User: What are the target and the starting design, and how do they sit together?

Advisor: The target is the [ribosomal protein bS18]-alanine N-acetyltransferase from Syntrophotalea: MADFPSGSFTVRTMTADDLAKIVELEGRCHITPWSAQLFEEELSRAYSTIDILWQADRLVGYICFWQVCDELHILNVAVDRAFRRRGLGRVLVEHVLQHGRAGGCDRAFLEVRTGNRGAIALYDSLGFEVIGRRVKYYPDGEDALVMERKILHS

The starting design is a 67-residue minibinder: QFDLEKDVKKLLGSDYRIEREVPLGLDESLIFAKDPKNKEESVKYDISENKLIFVDENGKPVKEIKQ

Modelled complex:
């Protein structure tokens, strides 16, 4: 068992009190970071969930996802640079996939920058497959790969 | 992308305002729109079928519109 299970790190759903910390980390993790207003809009939507990975009182990562019409959509994933290469991105995505399976989702989708080889390799290892490409999807003109994972139910 | 607003408004009605569009997968979007009474709706647009699915606050389908 890795040292990253719930004993060393905990996952809990974001509340409004977490906004300042999440915006600060978002700004360090992404070229075109989400605004505070966008995080607030997600908090107002019952089908939208932001789960935060904590080490004690330190926000070390988060994942934003939607569950809509039996589809799971991963919209934003971040792990603090100081905690990368420890499998925490995998922990967050596996957590969300388990949530989607329990909620009856048939498929999961995400977009990822074509240049983000680490994230692409992670998603591939989790059973996501590339199904397409969005040209100039990101504000700076980078393309996105669209990836899909089937969530099997009998 | 194609003029998604025109296609969506043809199905919703011209008196709706599209506030935000979030692409999902390859051929879908989640649309946030306001009706004439300023009530916000979450609507999944299936581009390939030219179909709208209204979703409730929990993301469950409640109504479908199709050409």
């Amino acid at each position: 068992m890795a040292d990253f299970p719930s004993g060393s790190f905990t996952v809990r759903t974001m509340t409004a009190d977490d906004l300042a910390k999440i915006v600060e980390l978002e700004g360090r993790c992404h070229i075109t970071p989400w605004s505070a207003q966008l995080f607030e809009e997600e908090l107002s939507r019952a089908y939208s969930t932001i789960d935060i990975l904590w080490q004690a009182d330190r926000l070390v990562g988060y994942i934003c996802f939607w569950q809509v019409c039996d589809e799971l959509h991963i919209l934003n994933v971040a792990v603090d640079r100081a905690f990368r290469r420890r499998g925490l991105g995998r922990v967050l995505v596996e957590h969300v996939l388990q949530h989607g399976r329990a909620g009856g989702c048939d498929r999961a989708f995400l977009e990822v920058r074509t240049g983000n080889r680490g994230a692409i390799a992670l998603y591939d290892s989790l059973g996501f497959e590339v199904i397409g490409r969005r040209v100039k999807y990101y504000p700076d003109g980078e393309d996105a790969l669209v990836m899909e994972r089937k969530i099997l139910h009998s | 992308q194609f003029d998604l607003e025109k296609d969506v408004k043809k199905l919703l009605g011209s008196d709706y305002r599209i506030e935000r569009e979030v692409p999902l997968g390859l051929d879908e979007s989640l649309i946030f729109a306001k009706d004439p009474k300023n009530k916000e709706e979450s609507v999944k647009y299936d581009i390939s079928e030219n179909k709208l699915i209204f979703v409730d606050e929990n993301g469950k389908p409640v109504k479908e519109i199709k050409q």

All structures and binding outcomes here are computed predictions, not laboratory measurements. The binder's strands lay Val22, Leu24, Leu30 and Phe32 against a largely nonpolar target patch that includes Tyr47, Trp66, Val68 and His73. Binder loops reach the target's Arg134 on one side and Tyr47 and Cys69 on the other, with salt bridges around the edges. Each variant is compared with the template, the best design up to that point.

User: With L24N and L30F, is predicted binding tightened or loosened?

Advisor: Greatly loosened, going by the prediction. The binder's Leu24 rests on target Trp66 and His73, and Leu30 on Tyr47, Trp66 and Val68. The variant has no reliable placement. Asparagine may be too polar for this patch, or phenylalanine too bulky.

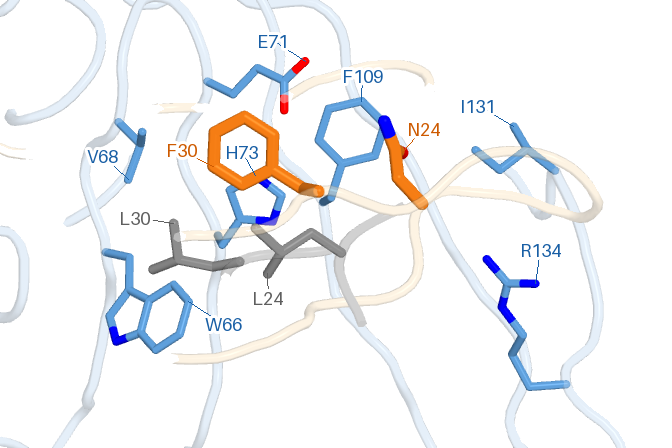
L24N and L30F near target Trp66, Val68 and His73, with old side chains gray, new ones orange and target residues blue. Throughout, dashed lines are the polar contacts of just the one model drawn; the text goes by what most predictions agree on, which may be fewer bonds.

User: Do R20D and L24S give better computed affinity than the template has?

Advisor: No, far poorer predicted affinity. The binder's Arg20 pairs with target Glu42, which aspartate would tend to repel, and serine offers little of Leu24's nonpolar surface. No dependable complex emerges to separate these effects.

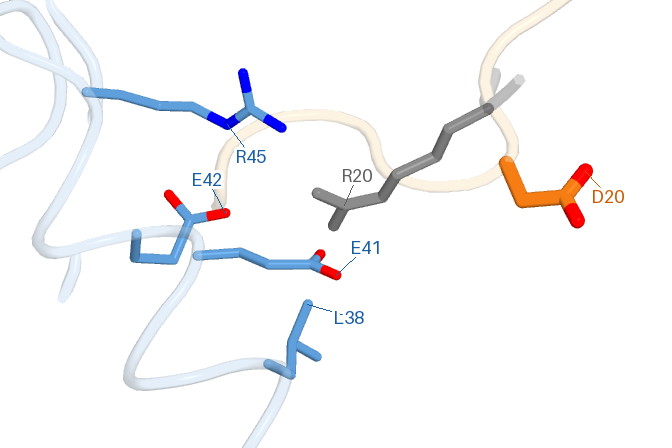
R20D laid onto the template's pose, near target Glu41, Glu42 and Arg45.

User: Would the L24G, P61L variant hurt the binder's modelled grip?

Advisor: Yes, it is expected to weaken binding, and its position becomes uncertain. Glycine removes the side chain covering target Trp66 and His73, while leucine replaces the rigid proline lying against target Cys69. Either could matter.

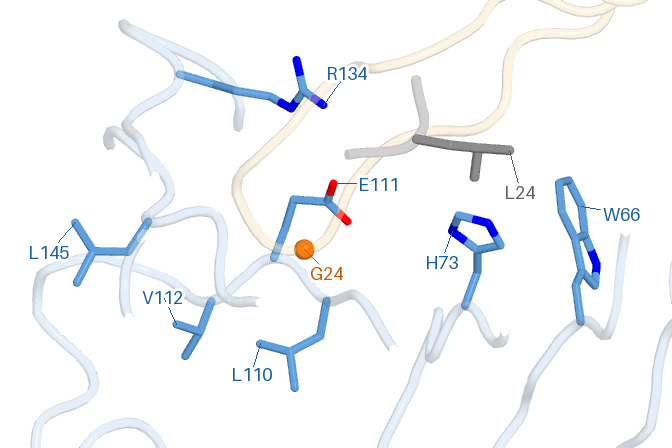
L24G laid onto the template's pose, near target Trp66 and His73.

User: How would predicted binding shift with L30V and N58F?

Advisor: It would probably not shift, by the prediction, so the template stays. The shorter Val30 keeps target Trp66 but loses Tyr47 and Val68. Phe58 settles on target Ala46, which asparagine only grazed. The binder's Arg20 also gains target Leu38, and its Lys60 pairs with Asp70, so gains may offset losses.

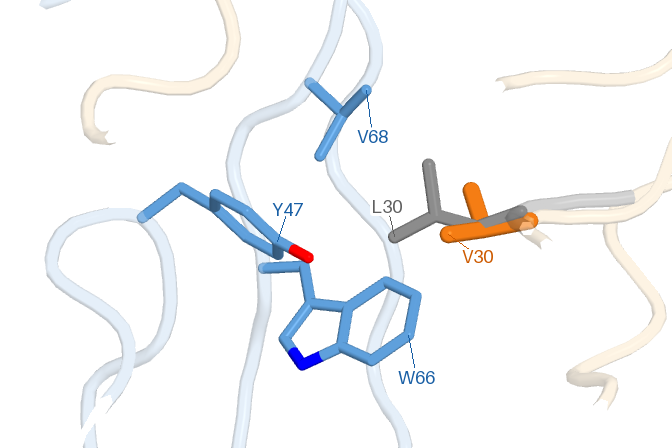
L30V beside target Tyr47, Trp66 and Val68.

User: Is the P23G, L24R variant predicted to bind less well?

Advisor: Yes, weaker binding is predicted, with no clear docking arrangement. The binder's Pro23 leans on target Arg134. Glycine would give up that packing and add flexibility, while arginine would bring charge into Leu24's nonpolar seat.

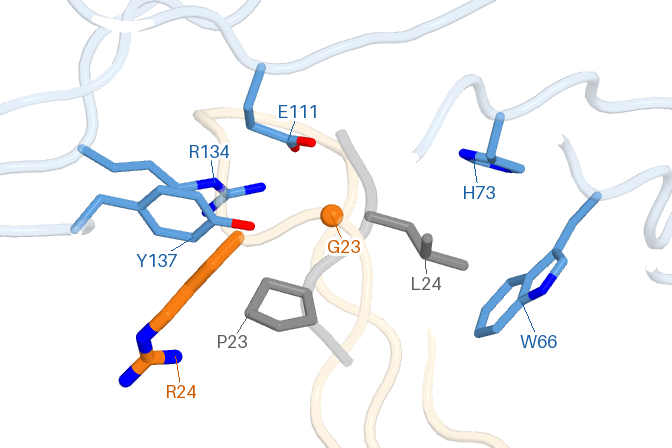
L24R and P23G laid onto the template's pose, near target Trp66, His73 and Arg134.

User: Do F32Y and D56H tighten or loosen modelled binding?

Advisor: They loosen it sharply in the model, leaving the pose unresolved. The binder's Phe32 lies against target Arg45 and Trp66, while Asp56 only brushes Tyr47. An added hydroxyl may fit poorly, or Asp56 may support its own loop, but the contacts don't settle it.

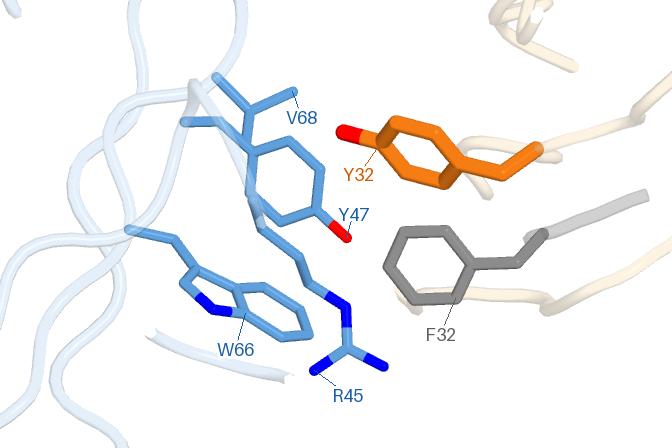
F32Y near target Arg45, Tyr47 and Trp66.

User: Is predicted affinity better with L26Q and E40K?

Advisor: No, computed affinity is poorer, and the placement is unreliable. The binder's Leu26 touches target Ile131, and Glu40 forms a salt bridge with Arg45. Lysine would turn that attraction into repulsion, a plausible cause, though glutamine may contribute.

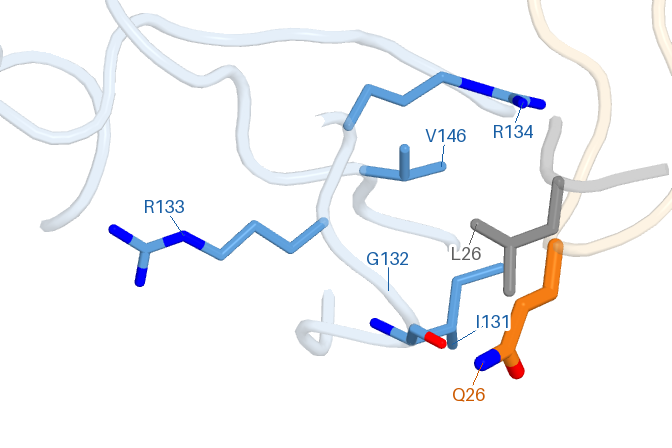
L26Q near target Ile131, Arg134 and Val146.

User: Would G25N with L26F be expected to hurt the grip?

Advisor: Yes, severely, according to the prediction, which finds no convincing fit. The binder's Gly25 hydrogen-bonds through its backbone to target Arg134. Glycine permits turns that other residues resist, so asparagine might distort this loop, or phenylalanine might crowd target Ile131.

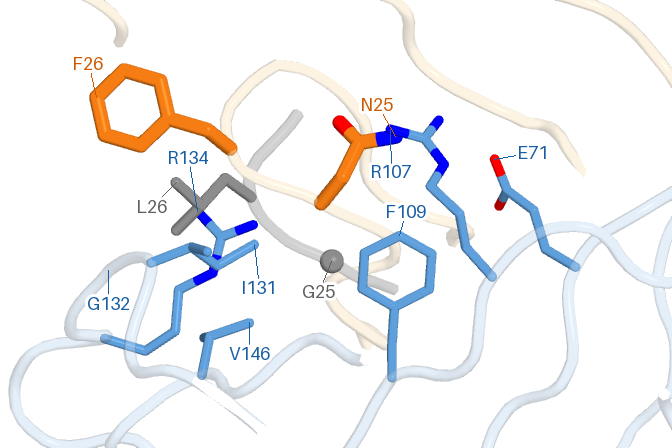
G25N and L26F near target Phe109, Ile131 and Arg134.

User: How would computed binding respond to L26M and E57W?

Advisor: It is predicted to weaken, and the modelled pose is doubtful. Methionine is a mild change beside target Ile131. The binder's Glu57 makes a backbone hydrogen bond with target Tyr47, which bulky tryptophan could disturb indirectly, but neither substitution is tested alone.

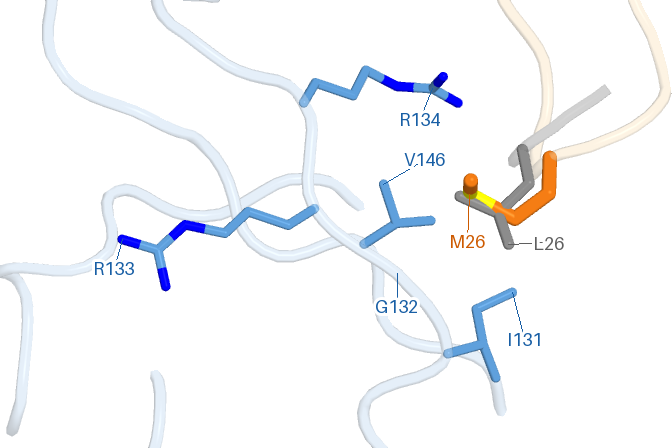
L26M near target Ile131, Gly132 and Val146.

User: Is the L24A, G25R variant expected to bind less well than the template?

Advisor: Yes, much weaker binding is predicted, without a trustworthy complex. Alanine would cover less of target Trp66 and His73, and arginine puts a large positive side chain where the binder's backbone meets target Arg134.

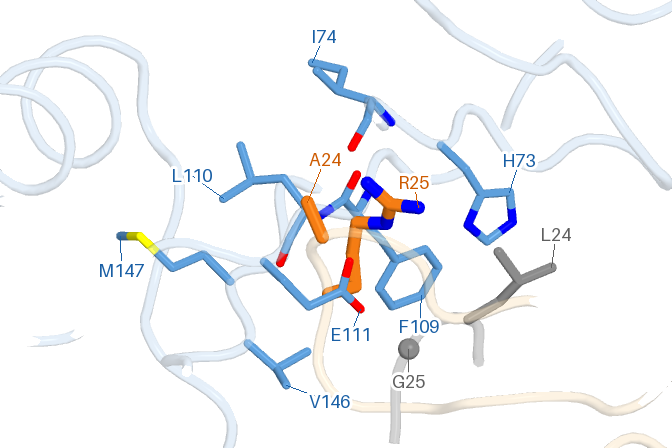
L24A and G25R laid onto the template's pose, near target His73, Phe109 and Glu111.

User: With L30I and K44F, is modelled binding tightened or loosened?

Advisor: Tightened considerably, by the look of the prediction, and this becomes the template. Ile30 keeps leucine's contacts with target Tyr47, Trp66 and Val68. Lys44 touched target Cys69 and paired with Glu71, whereas Phe44 gives up the salt bridge and covers both Val68 and Cys69. Extending the nonpolar contact plausibly helps, though the two substitutions share the credit.

Elsewhere, the binder's Glu28 pairs with target Arg107, Ile53 meets Cys69, and Glu57 meets Ala46. Its Val22 leaves Trp66, Pro61 leaves Cys69, and Arg20 loses Glu42.

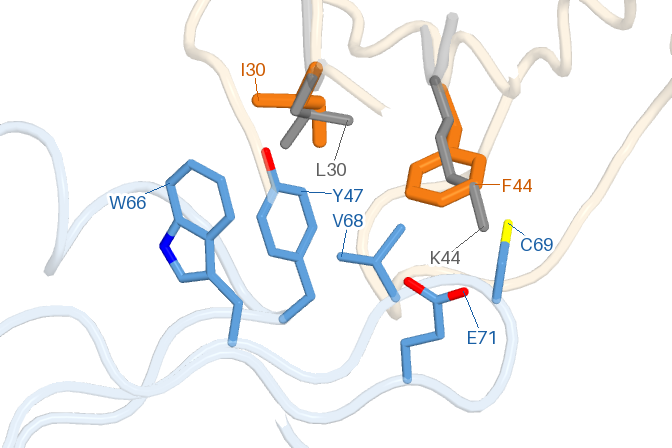
L30I and K44F beside target Tyr47, Trp66, Val68, Cys69 and Glu71.

User: Do R20Q and E57M give better computed affinity than this template has?

Advisor: No, predicted affinity is much poorer, with no settled binding mode. The binder's Arg20 now pairs with target Glu41, a salt bridge that neutral glutamine cannot make. Methionine might also unsettle the loop where Glu57 meets target Ala46 and Tyr47.

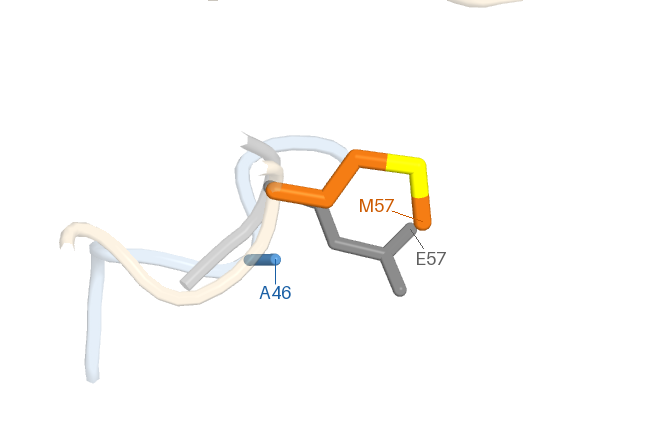
E57M near target Ala46.

User: Would the L26K, F54L variant hurt the modelled grip?

Advisor: No, it is predicted to improve it, and both substitutions enter the template. The binder's Leu26 was touching target Ile131, Gly132 and Val146, while Lys26 keeps only Ile131. Position 54 has no lasting target contact either way, and the binder's Glu28 loses its bridge to Arg107. These contacts don't explain the gain.

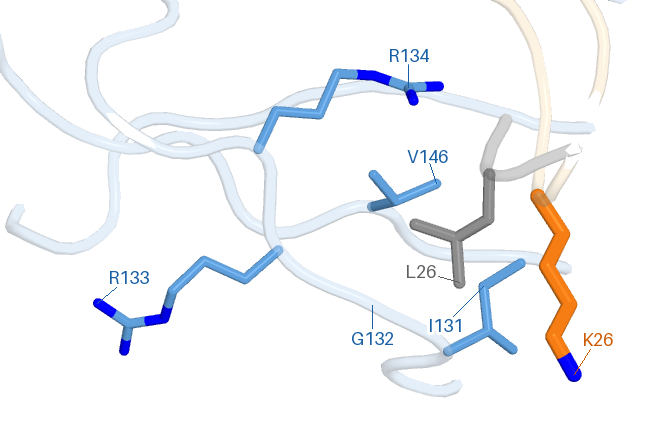
L26K near target Ile131, Gly132 and Val146.

User: How would predicted binding shift if the binder took on E57D and I65L?

Advisor: Probably not at all, as modelled, so neither is kept. Asp57 preserves the packing against target Ala46 and the backbone bond to Tyr47, suggesting that a shorter acid serves equally well. The binder's position 65 makes no consistent target contact with either residue.

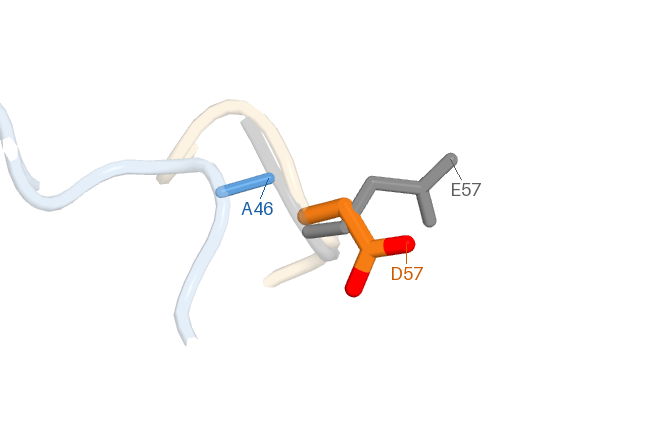
E57D beside target Ala46.

User: Is weaker binding predicted with K26L and F32I?

Advisor: Yes, weaker binding is expected. Leu26 regains target Gly132 and Val146, and the binder's Val22–Trp66 and Glu28–Arg107 contacts with the target return. However, Ile32 keeps only target Arg45, losing Trp66, and the binder's Ile30 slips off Tyr47. Losing the aromatic ring may be costly, though undoing Lys26 could also matter.

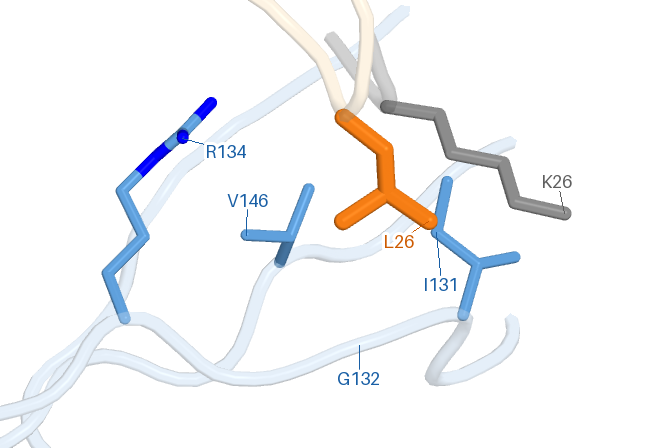
K26L near target Ile131, Gly132 and Val146.

User: Is computed binding tightened or loosened by G25H and G59F?

Advisor: Heavily loosened in the prediction, with no credible pose. Both binder glycines make backbone hydrogen bonds, Gly25 to target Arg134 and Gly59 to Cys69. Large rings may prevent the close approach or loop shapes those bonds need.

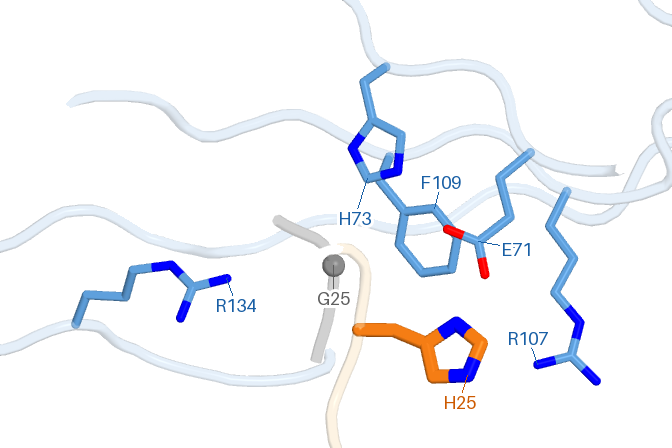
G25H near target His73, Phe109 and Arg134.

User: Do I30M and N58G improve predicted affinity over the template?

Advisor: No, computed affinity is about equal, and the template stands. Met30 reaches the same target Tyr47, Trp66 and Val68, and Gly58, like asparagine, only skims the surface. New backbone hydrogen bonds link the binder's Leu24 and Lys26 to target Arg134, and Gly25 to Glu111, while Glu57 loses Ala46. They bring no evident net benefit.

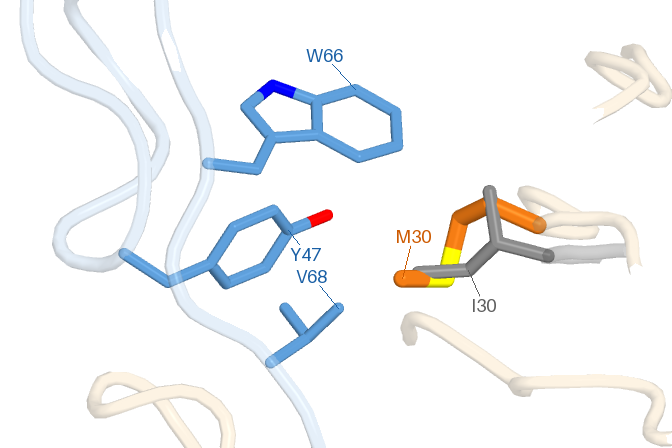
I30M beside target Tyr47, Trp66 and Val68.

User: Which design is best overall?

Advisor: The one carrying L26K, L30I, K44F and F54L: QFDLEKDVKKLLGSDYRIEREVPLGKDESIIFAKDPKNKEESVFYDISENKLILVDENGKPVKEIKQ

It is predicted to bind far better than the starting design, with a confidently modelled interface.

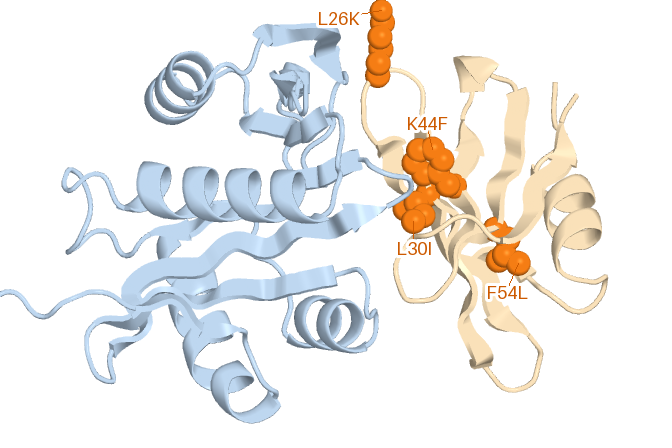
The whole final complex, with the target pale blue, the binder pale orange and side chains that differ from the start as orange spheres.

User: What does this target want from a binder?

Advisor: The predictions favor nonpolar cover across the target's Tyr47, Trp66, Val68, Cys69 and His73. On the binder, that means leucine at 24, phenylalanine at 32 and 44, and a medium-sized nonpolar chain at 30, such as isoleucine or methionine.

Around that core, they favor keeping the binder's Pro23 and Gly25 at target Arg134, and Gly59 and Pro61 at Cys69. An acidic residue at 57 is compatible with the backbone bond to target Tyr47. The binder's Arg20 and Glu40 complement target Glu41 and Arg45, and Lys26 is accommodated beside Ile131, while position 58 seems permissive.

They disfavor small, polar or charged replacements for Leu24, side chains at the two loop glycines, and charge reversals at 20 or 40. Every variant changes two residues, so these preferences are inferences, best supported at positions 24 and 25, where several different replacements all accompany weaker predicted binding.